The starting design is a 92-residue minibinder that lays its first strand alongside a strand of its target, the molybdopterin synthase catalytic subunit.

Target sequence: MLQVELTDDRIDVSRVLAHVASDRAGASVVFTGTTRQDTNGLTTDWLEYEAYEPLAKRELARLQEHAVLQFQIVKCSIVHRLGKVLVGEVSVAVAVSAVHRAEAFASASWLMDRIKIEVPIWKRQVNASEAFWVHPEGSDMSARNTGWRSQELSDELL

Starting design: MTLTLKLVFERNEGVVWVMVSLVDDDGREELFAIIRARQEDPEEPSRYSLTLYAVSDGRVEEVAVVPVVADSFEELADEVQALALEFLRSLR

Predicted starting complex, target first:
Amino acid sequence: MLQVELTDDRIDVSRVLAHVASDRAGASVVFTGTTRQDTNGLTTDWLEYEAYEPLAKRELARLQEHAVLQFQIVKCSIVHRLGKVLVGEVSVAVAVSAVHRAEAFASASWLMDRIKIEVPIWKRQVNASEAFWVHPEGSDMSARNTGWRSQELSDELL
Amino acid sequence: MTLTLKLVFERNEGVVWVMVSLVDDDGREELFAIIRARQEDPEEPSRYSLTLYAVSDGRVEEVAVVPVVADSFEELADEVQALALEFLRSLR
């Protein structure tokens, strides 16, 4: 009924859609997210997706359970890719089946919105020519959704 | 031996995920916690709920939810770092 997969392999979208087939469903929808070449004026060579898989799977499953309750869907399958995803490749597929098409469309849209916001799967834009320009000027942090801190621990802090 | 606390922040519109690791002298990293910072009420944008997940042996467990007030990302990061240190001390 509900299926979640995180994979470093290419997504077989037809298989994801097939997983939600049911004699009780009159409609099925599959949404795919694809890596775009240009984001915010920057050229992207590929994206890298990272996650802590036990937590990401748990959060994806939680969203599926909410979708079942809210939209009365029949089946749901979500496959999200991890690792290197080239421009033009599918990074995520969300398939939903429901009795009627309205619920199938609504739930797929709702799921994808929530996945992007609430699920701890992170993407980084990678440009191979910028291996030496991780912080070329360091003045525009808004172009990256990732920040970091480090702190050397002393006996006093422990 | 020198240990370094490392925090990596990933932002997604009103939700911040933080991977919390220890780094030793050999540069080996061990993830021991994940913290989610989320605004709970759009009318109170300075109020966040910090959810602490303990990470051990490939498992994750929610262990605390802590309300904090932060008027900037830097203040939010300070609160997250403080929670991470408090949790680390509890493991000793």

Backbone hydrogen bonds join binder L3, L5, L7, F9 and R11 to the target stretch from N145 to L153. The binder's sheet covers target Y52, L55 and W122, while its helix meets target R149, Q151 and L158. All structures and binding effects here are predicted from computer models, not measured.

## Design 1

Where does R59->K, in the binder's fifth strand, stand relative to the starting design?

Result: About level in predicted binding. Arginine and lysine are both long and positive, and each only grazes target Y52. The start remains the working design.

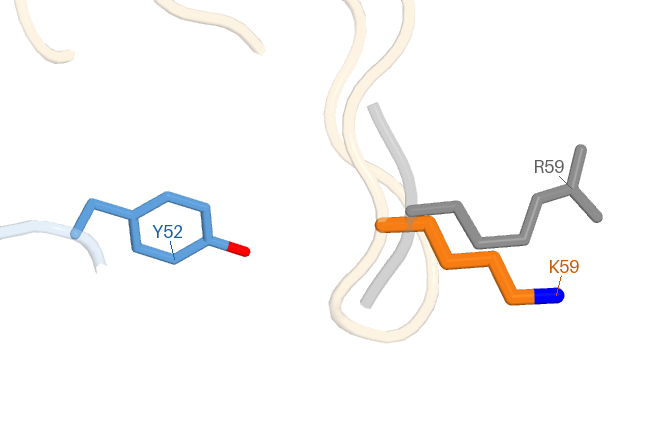
R59->K beside target Y52, with the old side chain gray, the new one orange and the target blue. Throughout, dashed lines are the polar contacts of just the one model drawn; some don't hold up in repeat predictions, and the text doesn't count them.

## Design 2

Is M19->I, in the second strand, positive, negative or null for affinity?

Result: Null, most likely, according to the model. Branched isoleucine rests against target W122 as flexible methionine does, so either nonpolar shape seems to serve. M19 stays.

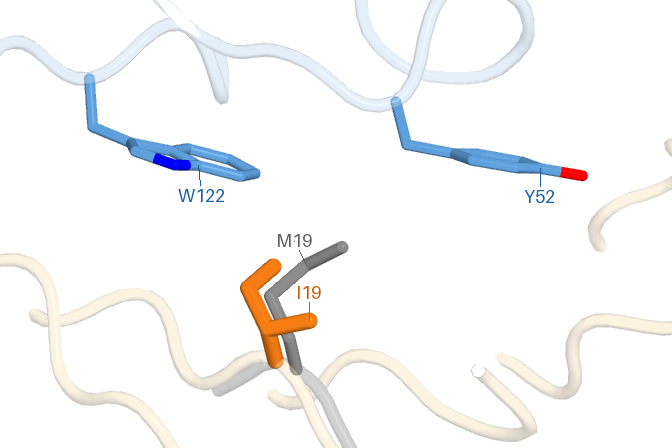
M19->I with target Y52 and W122.

## Design 3

Does R59->D leave the target bound more firmly than the working design does?

Result: No, about as firmly, by prediction. The charge reverses, yet contact with target Y52 remains marginal, suggesting that this side chain contributes little. The substitution is not kept.

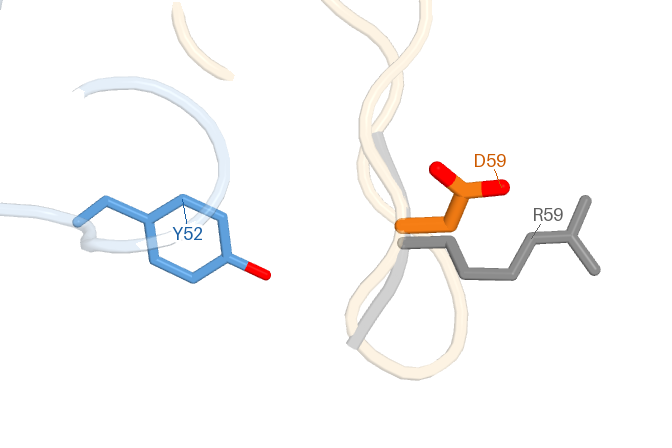
R59->D with target Y52.

## Design 4

Where does Y53->F, in the fourth strand, place the binder?

Result: Ahead in predicted binding, and this becomes the working design. The ring still lies against target L55 but sheds its hydroxyl, which plausibly suits that nonpolar neighbor. Elsewhere, binder R11 gains contact with target N145.

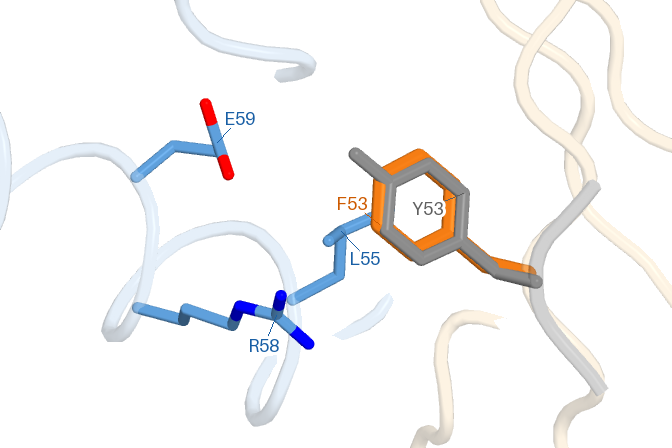
Y53->F with target L55, R58 and E59.

## Design 5

How does V8->K, in the first strand, rate for affinity?

Result: Negative, the model suggests, so V8 stays. Valine only brushes target G147 and W148. Lysine forms a salt bridge with target E50 but also nears the positive target R124, and binder N12 and E13 lose touch with target I117. Repulsion and lost contacts may outweigh the new bridge.

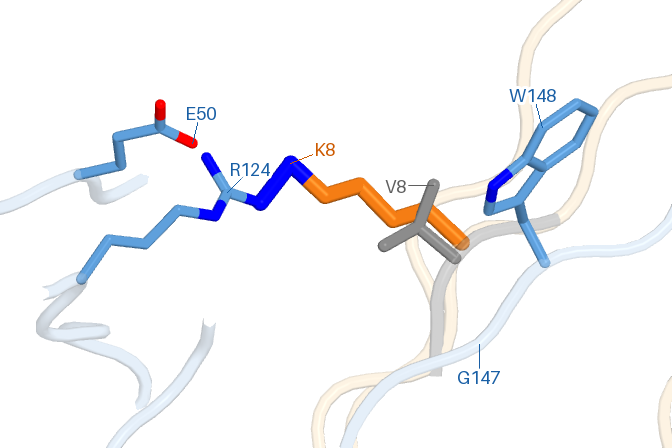
V8->K with target E50, R124, G147 and W148.

## Design 6

Is the target held more firmly with K6->L, also in the first strand?

Result: No, far less firmly in the prediction, and K6 is retained. Both side chains merely skim target R149 and S150, with leucine also near W148, so local contacts explain little. The cost may be indirect: binder W17 loses its hydrogen bond to the target E118 backbone, and binder N12 leaves target I117.

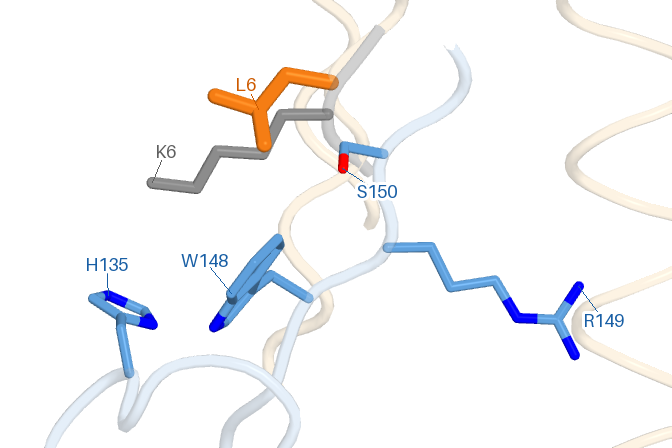
K6->L with target W148, R149 and S150.

## Design 7

How does R59->G compare with the working design?

Result: Roughly level in modelled binding, so R59 stays. In the working design this position hydrogen-bonds to target Y52 through its backbone, which glycine does too. Together with lysine and aspartate, this suggests a dispensable side chain.

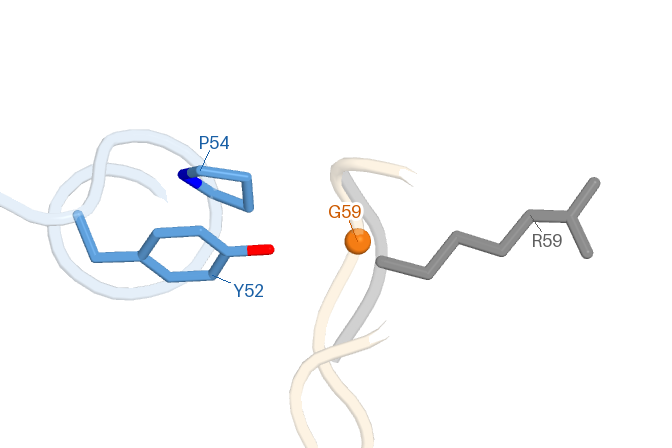
R59->G with target Y52 and P54.

## Design 8

Is E62->Q, in the fifth strand, positive, negative or null?

Result: Strongly negative for predicted affinity, and it is dropped. Glutamate forms a salt bridge with target R58, whereas neutral glutamine hardly reaches it. Contacts also shift elsewhere, with binder W17 leaving target L55 and binder N12 trading target I117 for I121 and W122. Both the lost charge and the rearrangement may contribute.

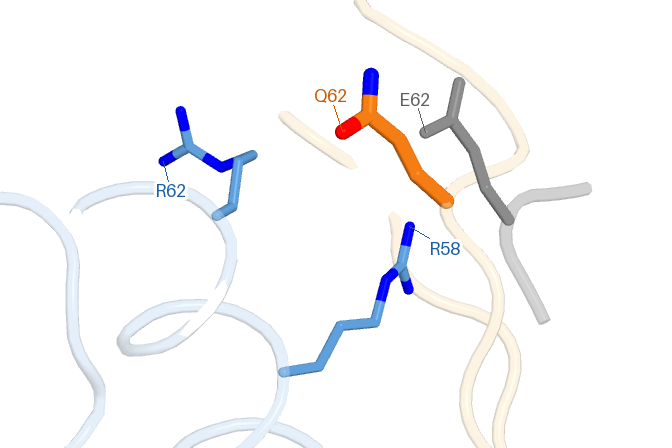
E62->Q with target R58 and R62.

## Design 9

Where does S56->L, in the fourth strand, stand?

Result: Behind the working design in computed binding, so S56 stays. Serine sits at the edge of target Y52, while leucine finds no consistent partner. The backbones of binder G58 and R59 lose their hydrogen bonds to Y52, perhaps because the larger side chain disturbs the adjoining turn.

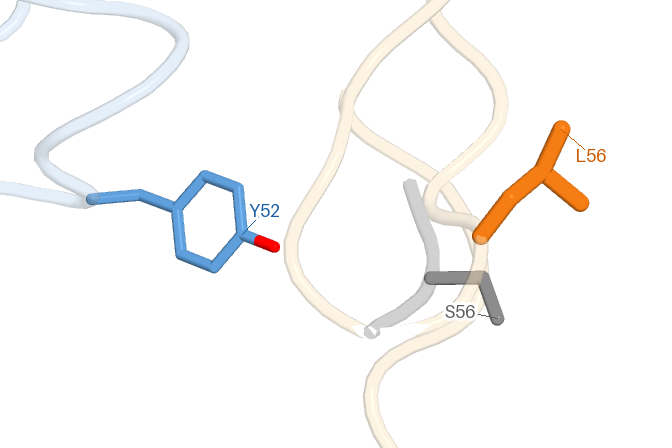
S56->L with target Y52.

## Design 10

How would you rate R11->A, in the first strand, for affinity?

Result: Positive in the prediction, and it joins F53 in the working design. Alanine gives up arginine's packing against target N145 but preserves the backbone hydrogen bond. The backbone of binder V8 now bonds to target W122, and binder F73 meets target P136, so a smaller residue may let the binder settle better. The gain comes despite loss of the salt bridge from binder E62 to target R58, so that bridge alone may not explain Design 8.

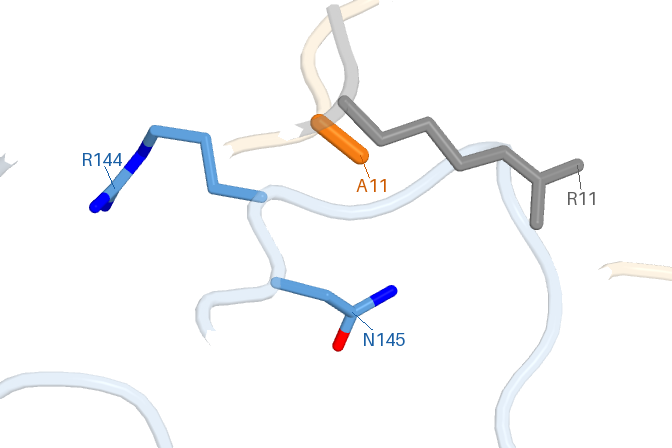
R11->A with target R144 and N145.

## Design 11

Does Q81->D, in the helix, tighten the hold on the target?

Result: No, the expected hold is far weaker, and Q81 stays. Glutamine hydrogen-bonds to both target R149 and Q151. The shorter aspartate makes a salt bridge with R149 but misses Q151. Binder E74 and D78 already pair with that arginine, so another acid may add little.

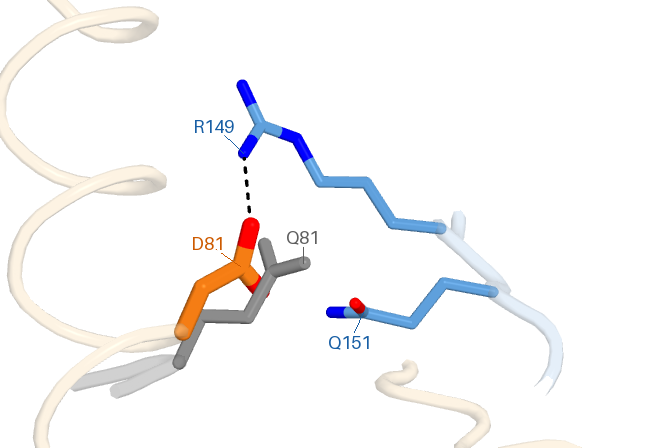
Q81->D with target R149 and Q151.

## Design 12

Where does T2->I, in the binder's opening loop, rank against the working design?

Result: Far behind in predicted binding, and it is set aside. Both residues contact target E152, but isoleucine lacks a hydroxyl and may suit that charged neighbor less. Farther off, binder V8 loses its bond to target W122, binder F9 leaves target W148, and binder E10 approaches the like-charged target E50.

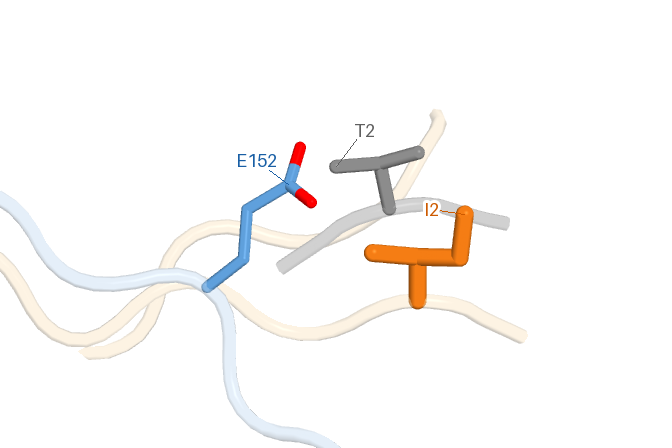
T2->I with target E152.

## Design 13

Is E10->W, in the first strand, positive, negative or null for affinity?

Result: Strongly negative, as modelled, so E10 remains. Glutamate lies against target W122 and hydrogen-bonds to target T146. Tryptophan spreads over target I117, V119 and W122, but the T146 bond disappears, as do binder V8's bond to W122 and binder V15's contact with I117. The bulky ring probably displaces useful interactions.

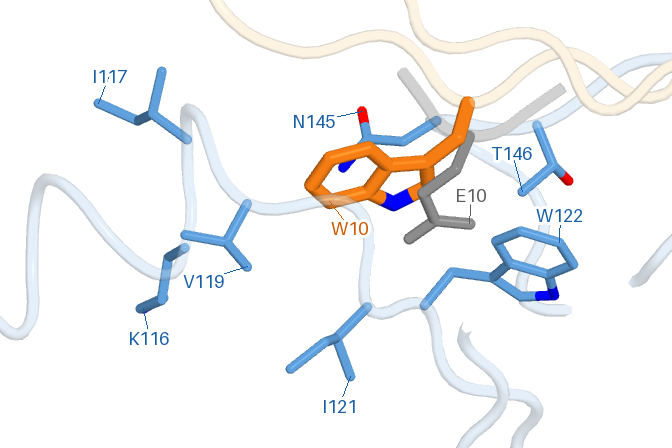
E10->W with target I117, V119, W122 and T146.

## Design 14

Does Q81->E leave the target more firmly bound?

Result: No, much less firmly by prediction, and Q81 again stays. Glutamate matches glutamine's length, yet like aspartate it pairs with target R149 and loses target Q151. Binder E74 also loses its salt bridge to R149. Since both acids fare badly, the neutral amide, which can donate as well as accept hydrogen bonds, appears to matter beyond reach alone.

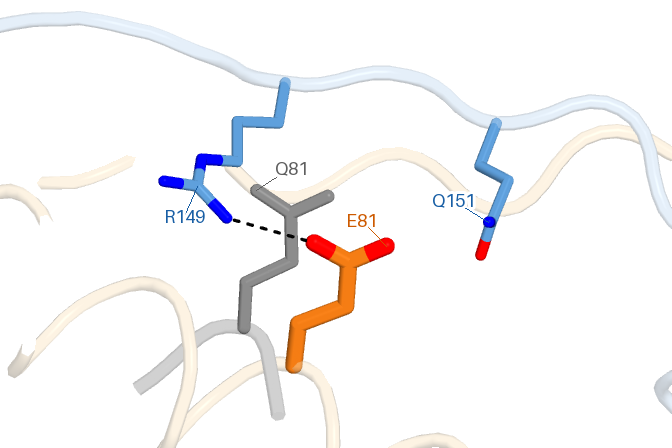
Q81->E with target R149 and Q151.

## Design 15

Where does V55->L, in the fourth strand, stand relative to the working design?

Result: Ahead in predicted binding, and it is kept. Both residues lean on target Y52, and the longer leucine may fit the ring better. Other contacts shift too: binder E10 moves its hydrogen bond from target T146 to the target K123 backbone, and binder F73 leaves target P136.

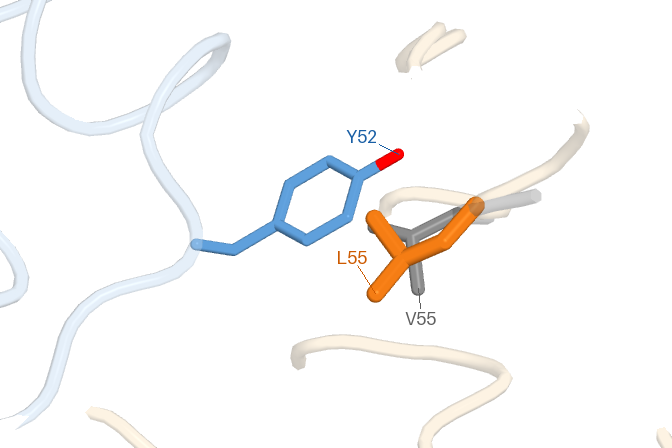
V55->L with target Y52.

## The final design

The best design overall is Y53->F + R11->A + V55->L, predicted to bind far better than the start, with a confidently modelled interface.

Final sequence: MTLTLKLVFEANEGVVWVMVSLVDDDGREELFAIIRARQEDPEEPSRYSLTLFALSDGRVEEVAVVPVVADSFEELADEVQALALEFLRSLR

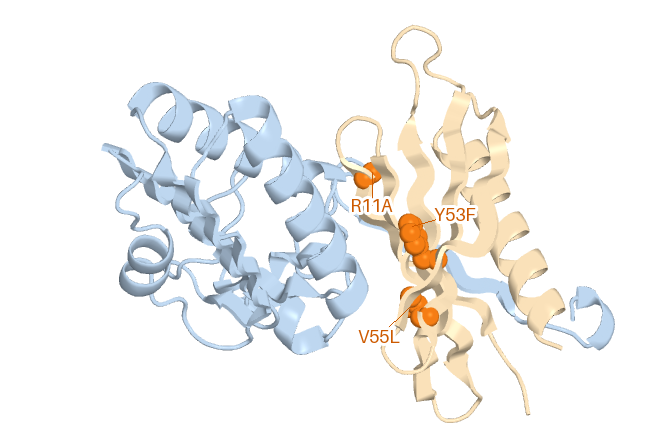
The whole final complex, with the target pale blue, the binder pale orange and the side chains changed by Y53->F + R11->A + V55->L as orange spheres.

## What does this target want from a binder?

The predictions favor a strand whose backbone, at binder positions 3, 5, 7 and 9, pairs with target G147 to L153. Beside it, nonpolar side chains at binder 17, 19, 31, 34, 53 and 55 cover target Y52, L55 and W122, with phenylalanine preferred to tyrosine at 53 and leucine to valine at 55. On the binder's helix, acids at 74 and 78 meet target R149, while a neutral glutamine at 81 links target R149 and Q151.

Elsewhere in the binder, the models favor small residues at 11 and 56, threonine at 2, lysine at 6 and glutamate at 10 and 62, while 59 tolerates every replacement tried. They argue against an acid at 81, lysine at 8, tryptophan at 10, glutamine at 62, and leucine or isoleucine where tried at polar positions 2, 6 and 56. A new salt bridge or a larger nonpolar surface is no guarantee of better predicted binding when existing contacts are lost along the way.